Student: The target is a 2Fe-2S ferredoxin-type domain-containing protein from Acidobacteriota: MNLTNLEDILEPFNRLIQINIQDETVSVPENNYLLRCLQFLKLEAISMGDFCWNGNCANCQVWVITDNGEKPVLSCRTRVQEGMKISRMSDTLKAIFIKPAP

The starting minibinder is: SLKKLEKQVRKIMARKIKKVYEKYKDSLDTPEGRKFAIWQLRNQQQDIEQELAESKNPLLKKLAKKMKKEFRGSKLFKKALKALKNA

Here is the predicted structure of the unmutated complex.
């Protein structure tokens, strides 16, 4: 790969925040869409996965716990929040994040 | 042609890789810094793929699908960062 002629990258180095995925605490970059944060955790699997990144499919769907209960959201269009608790994931995401049962 | 467009996109990706290296070069001594740099490169690739996929030009849409397969995974970007780090 020839690395000459790179364009400017405007985004600064981000700090990490903590969220929960099915009772596991993980550290992810702040100020990003949640699917970007899932990509940070499973870089190759999410990068190669069948995701649209524009809200047109449901392959990135997760369920977050709110004051009003469990709410489905599209992780590609949902901003991460510190302390966010993800209770369920789509089948596509389960294949990446969920360990087989003992 | 599709090959001409692909070559142009590869040059753009090479430029983005170098800019990420220059931005994060002082952080590449840590696993966290390397992880951020690779993650940013994947974000840049995905922004290009999305722009191509949303184009009305059918050759660009076809290139977006090919690019997703060809630039899949972080192996290509990890190799590029490793080469720059070891320089």
């Amino acid at each position: 790969m020839n690395l000459t002629n790179l364009e400017d990258i405007l985004e600064p180095f981000n700090r990490l925040i903590q969220i929960n995925i099915q009772d596991e605490t993980v550290s992810v970059p702040e100020n990003n869409y949640l699917l970007r944060c899932l990509q940070f955790l499973k870089l190759e699997a999410i990068s190669m996965g069948d995701f649209c990144w524009n809200g047109n499919c449901a392959n990135c769907q997760v369920w977050v716990i709110t004051d009003n209960g469990e709410k489905p959201v599209l992780s590609c269009r949902t901003r991460v929040q510190e302390g966010m608790k993800i209770s369920r994931m789509s089948d596509t995401l389960k294949a990446i994040f969920i360990k087989p049962a003992p | 042609s599709l090959k001409k467009l692909e070559k142009q996109v590869r040059k753009i990706m090479a430029r983005k890789i170098k800019k990420v290296y220059e931005k994060y070069k002082d952080s590449l001594d840590t696993p966290e810094g390397r992880k951020f740099a690779i993650w940013q490169l994947r974000n840049q690739q995905q922004d290009i793929e999305q722009e191509l996929a949303e184009s009305k030009n059918p050759l660009l849409k076809k290139l977006a699908k090919k690019m997703k397969k060809e630039f899949r995974g972080s192996k290509l970007f990890k190799k590029a960062l490793k080469a720059l780090k070891n320089a």

Where do they meet?

Tutor: The binder's second helix lies across the target's Arg36, Gln39, Phe40 and Leu43, reaching Trp53. Its first helix meets the target's Leu6, Glu7 and Phe13. Every structure and binding effect here is computed, not measured.

Student: What happens with isoleucine in place of the binder's Glu32, and serine in place of both Arg42 and Gln44?

Tutor: Predicted affinity holds steady, so the starting design remains the incumbent. Ser42 only grazes target Leu43 and Ser47, where arginine rested, and the other two positions make light contact either way.

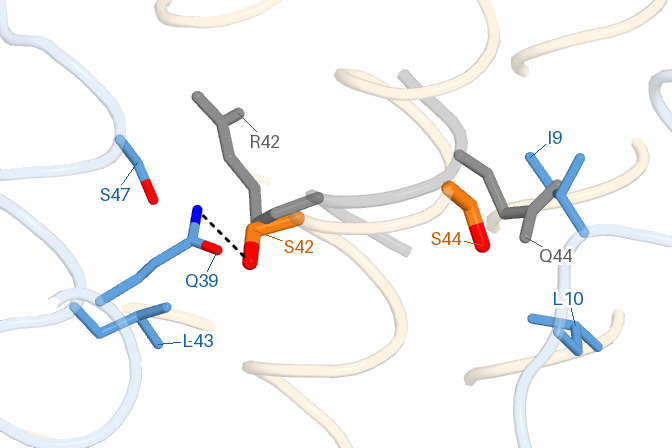
Serine in place of Arg42 and Gln44 near target Ile9, Leu43 and Ser47, with old side chains gray, new ones orange and target residues blue. In every panel, a dashed line is a polar contact in that particular model; only those that persist from model to model count as bonds in the text.

Student: And asparagine in place of Gln46, in the second helix?

Tutor: Predicted affinity rises, making this mutant the incumbent. Asn46 keeps contact with target Gln39 and Trp53, but trades a hydrogen bond to Arg36 for one to Ser47's backbone. The shorter amide may seat the helix better, since binder Gln50 and Glu54 now reach target Asn54.

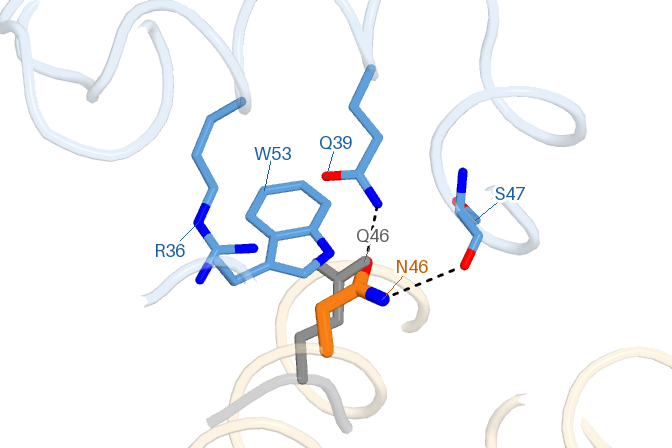
Asparagine in place of Gln46, with target Arg36, Gln39, Ser47 and Trp53.

Student: Methionine in place of that Asn46?

Tutor: It is predicted to bind more weakly, so Asn46 stays. Methionine still lies against target Trp53, but both hydrogen bonds go, along with the contacts to target Asn54. This spot seems to need a polar group.

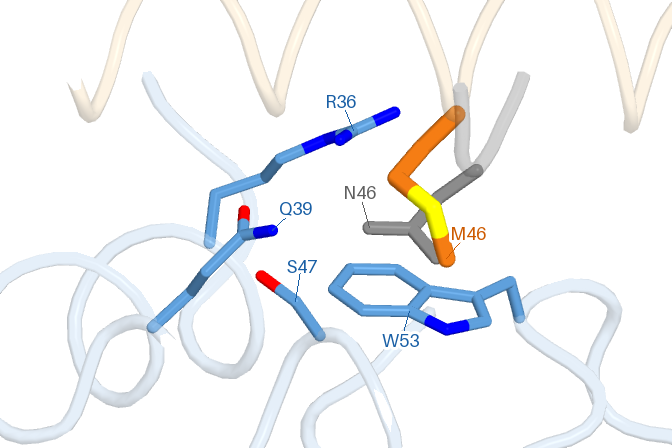
Methionine in place of Asn46, with target Gln39, Ser47 and Trp53.

Student: What about methionine in place of Glu32 and arginine in place of Gln50?

Tutor: The pair is predicted to bind more tightly and is carried forward. Met32 brushes target Leu16 and Phe40, while Arg50, like glutamine, sits against target Trp53 and Asn54. Yet it approaches the similarly charged target Arg77, and binder Asp47 loses its salt bridge to target Arg36. The contacts don't clearly explain the gain.

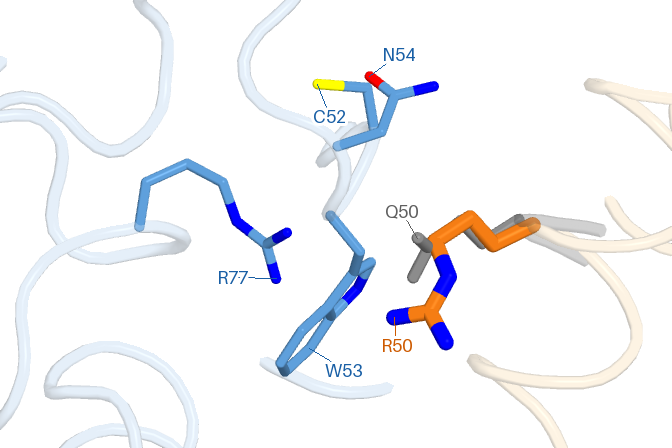
Arginine in place of Gln50, with target Trp53, Asn54 and Arg77.

Student: Glutamine in place of Lys23, tyrosine in place of Arg50 and histidine in place of Lys68?

Tutor: Predicted affinity falls sharply. Tyr50 keeps arginine's packing partners, and Gln23 adds a hydrogen bond to target Glu11's backbone. But His68, in the third helix, loses lysine's salt bridge to target Asp50. That may contribute, though no change is isolated.

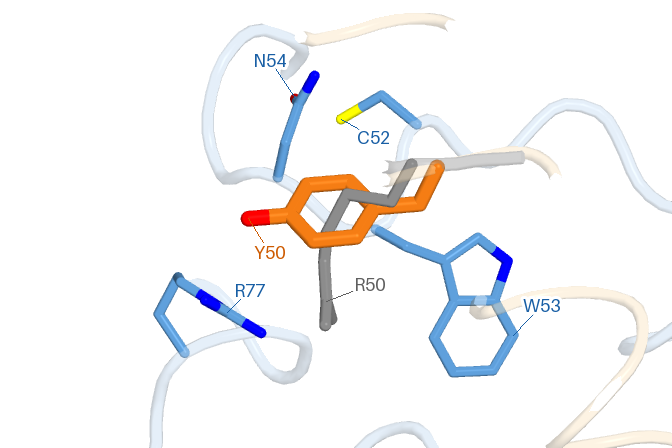
Tyrosine in place of Arg50, with target Trp53, Asn54 and Arg77.

Student: Methionine in place of Phe36, lysine in place of Ile38 and aspartate in place of Trp39?

Tutor: This mutant is far less likely to bind, by the model, and has no reliable placement. In the incumbent, these residues cover target Phe13, Pro29, Phe40 and Leu43, and Trp39 also hydrogen-bonds to target Arg36's backbone. Charged groups probably suit that greasy surface poorly.

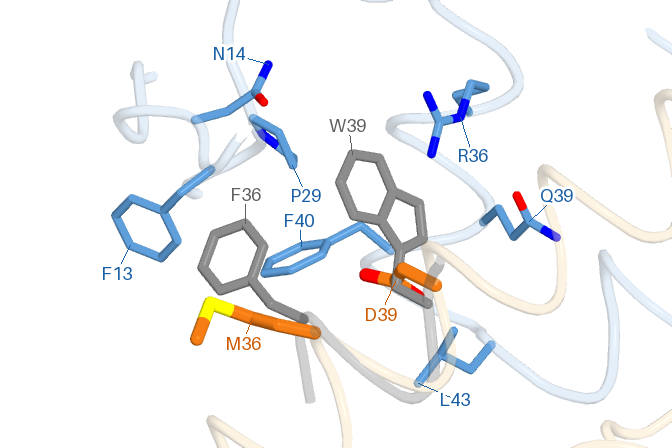
Aspartate in place of Trp39 and methionine in place of Phe36, overlaid on the incumbent's pose near target Pro29, Arg36 and Phe40.

Student: Tryptophan in place of Arg50, with glutamine in place of Arg72?

Tutor: Predicted affinity falls. Trp50 keeps contact with target Trp53 and Asn54. Gln72 still touches target Met48, but loses arginine's hydrogen bonds to the backbone of Ser47, Met48 and Gly49. Holding that stretch may take arginine's reach and multiple donors.

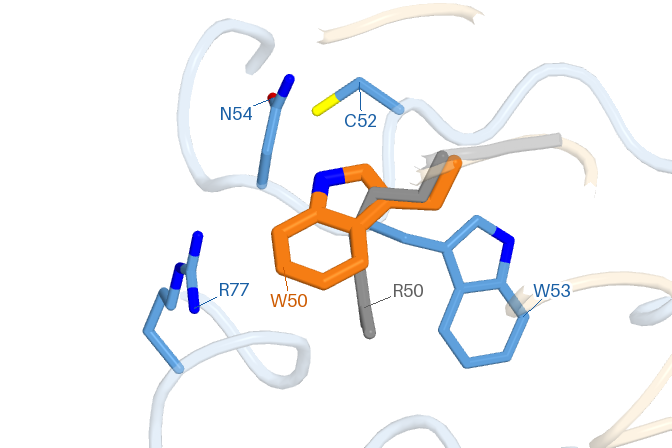
Tryptophan in place of Arg50, with target Trp53, Asn54 and Arg77.

Student: Tyrosine in place of Leu5 and valine in place of Leu52?

Tutor: Predicted affinity barely moves, and the incumbent stays. Leucine's contacts with target Met1, Leu3 and Leu6 disappear, as do some first-helix contacts with Leu6 and Glu7. This edge appears forgiving.

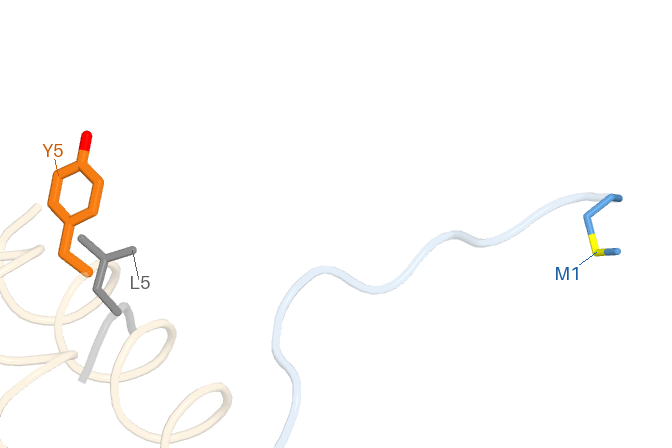
Tyrosine in place of Leu5, with target Met1.

Student: Leucine in place of Phe71, in the third helix?

Tutor: It is about as likely to bind, by the model, and isn't kept. Neither side chain steadily touches the target, and a few contacts lost elsewhere, with target Leu6 and Glu7, seem to cost little.

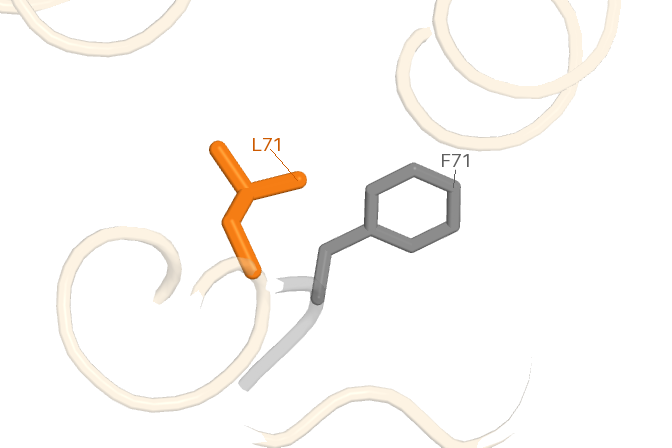
Leucine in place of Phe71, with no target residue near enough to draw.

Student: Asparagine in place of Arg15, proline in place of Tyr24 and aspartate in place of Asn46?

Tutor: Predicted affinity falls steeply, with no dependable pose. Asparagine cannot form Arg15's salt bridge to target Glu7, proline may disrupt the first helix, and aspartate cannot donate hydrogen bonds as Asn46 does. Any of these could be responsible.

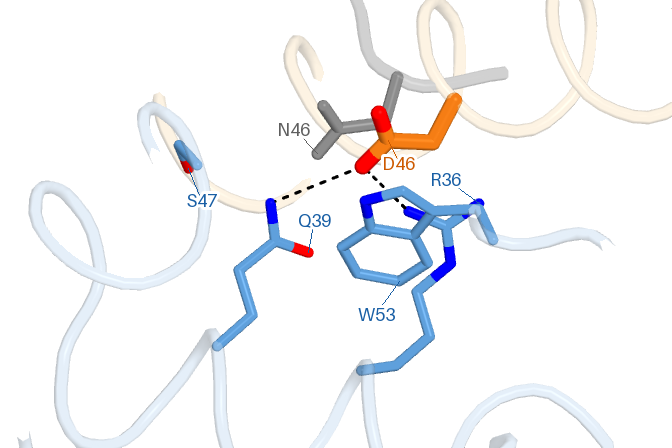
Aspartate in place of Asn46, with target Gln39, Ser47 and Trp53.

Student: Glutamate in place of Lys23?

Tutor: Predicted affinity is essentially unchanged, so lysine stays. Contact with target Leu10 loosens, and binder Gln40 loses its bond to target Glu11's backbone. In this design, the charge at 23 apparently matters little.

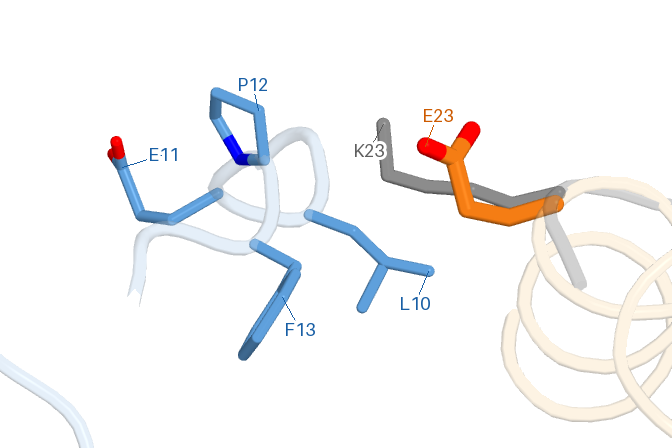
Glutamate in place of Lys23, with target Leu10 and Glu11.

Student: Glutamate in place of Lys35 and lysine in place of Gln40?

Tutor: The mutant is predicted to bind more weakly. Glu35 loses lysine's hydrogen bond to target Phe40's backbone and most of its packing there. Lys40 touches target Leu10 but gives up glutamine's bonds to Glu11's backbone and Arg36. New contacts elsewhere apparently don't compensate.

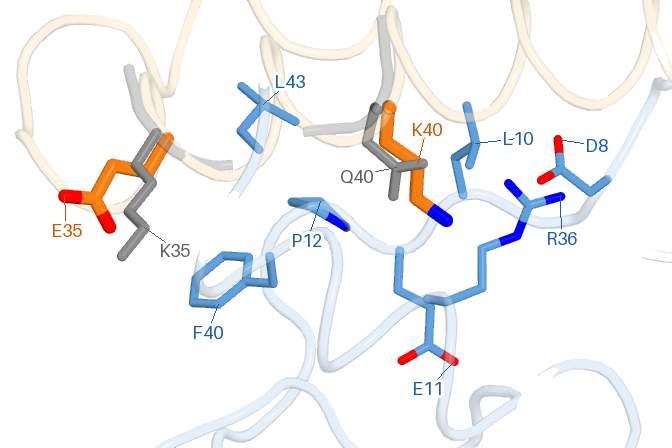
Lysine in place of Gln40 and glutamate in place of Lys35, with target Leu10, Glu11, Arg36 and Phe40.

Student: Tyrosine in place of Lys35, histidine in place of Gln40 and glutamate in place of Asn43?

Tutor: By the model, it is much less likely to bind, and no convincing complex emerges. The original residues hydrogen-bond to target Arg36 and the backbones of Glu11 and Phe40. Glutamate might seem a natural partner for Arg36, but this network may depend on exact shapes.

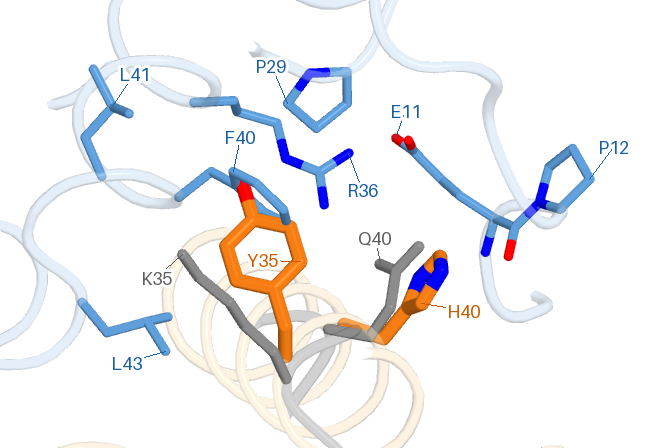
Tyrosine in place of Lys35 and histidine in place of Gln40, overlaid on the incumbent's pose near target Glu11, Arg36 and Phe40.

Student: Glutamine in place of Asn46, with leucine in place of Ser74?

Tutor: Predicted affinity falls a long way. Gln46 misses the bond to target Ser47's backbone, matching the earlier preference for asparagine, and binder Arg50 now nears the positive target Arg36. Leu74, in a loop, makes no steady target contact but could share the blame.

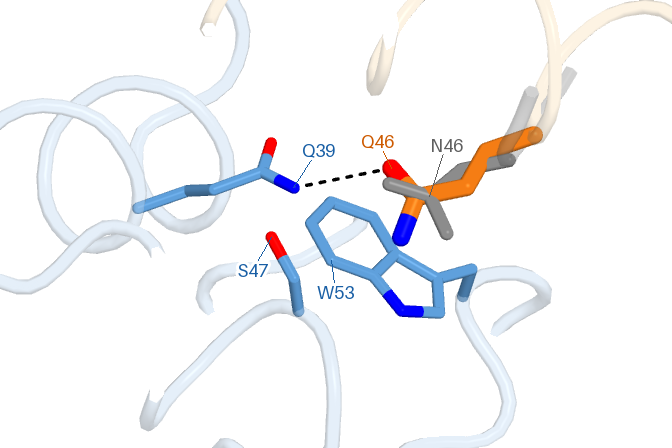
Glutamine in place of Asn46, with target Gln39, Ser47 and Trp53.

Student: Methionine in place of Phe36, on its own?

Tutor: Predicted affinity stays level, and the incumbent stands. Met36 loses target Pro29 but still covers Phe13 and Phe40, and binder Met32 settles against that Phe40 too. So the earlier collapse more likely involves Lys38, Asp39 or the combination.

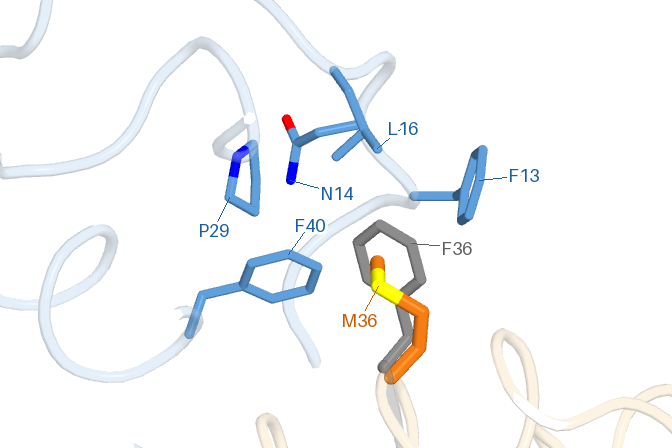
Methionine in place of Phe36, with target Phe13, Pro29 and Phe40.

Student: Asparagine in place of Asp47, and leucine in place of both Phe71 and Phe77?

Tutor: It is predicted to bind far more tightly and becomes the incumbent. Asn47 lightly touches target Leu6 and Glu7, while neither leucine makes steady contact. The first helix loses contacts with target Glu7, but its Lys19, Val20 and Lys23 now engage target Ile9. Removing a negative charge near Glu7 may help, or the binder may repack. Leu71 alone is neutral, and the other changes aren't separated.

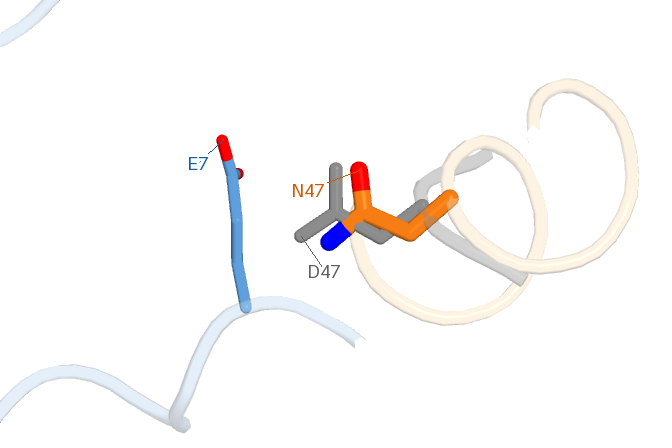
Asparagine in place of Asp47, with target Glu7.

Student: Which design is best overall?

Tutor: That one, with predicted affinity far above the start. It carries Met32, Asn46, Asn47, Arg50, Leu71 and Leu77: SLKKLEKQVRKIMARKIKKVYEKYKDSLDTPMGRKFAIWQLRNQQNNIERELAESKNPLLKKLAKKMKKELRGSKLLKKALKALKNA

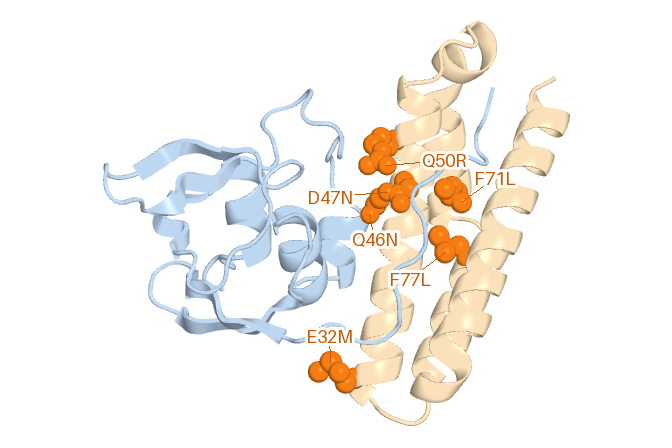
The final complex, target pale blue and binder pale orange, with side chains that differ from the start as orange spheres.

Student: So what does this target want from a binder?

Tutor: The predictions favor a hydrophobic center, with binder Trp39 and a nonpolar residue at 36, phenylalanine or methionine, covering the patch around target Phe40. Around it, they favor precise hydrogen bonding. The clearest case is the short amide of Asn46, reaching target Gln39 and Ser47's backbone.

Evidence from combined changes supports keeping binder Lys35 against target Phe40, Gln40 and Asn43 beside target Arg36, Arg50 against target Trp53, and Arg72 along the target backbone from Ser47 to Gly49. It also favors Asn47 together with the two leucines, where the first helix engages target Ile9.

The predictions argue against methionine or glutamine at 46. Less certainly, they discourage charges at 38 and 39, aromatics at 50, proline in the first helix and charge reversal at 35.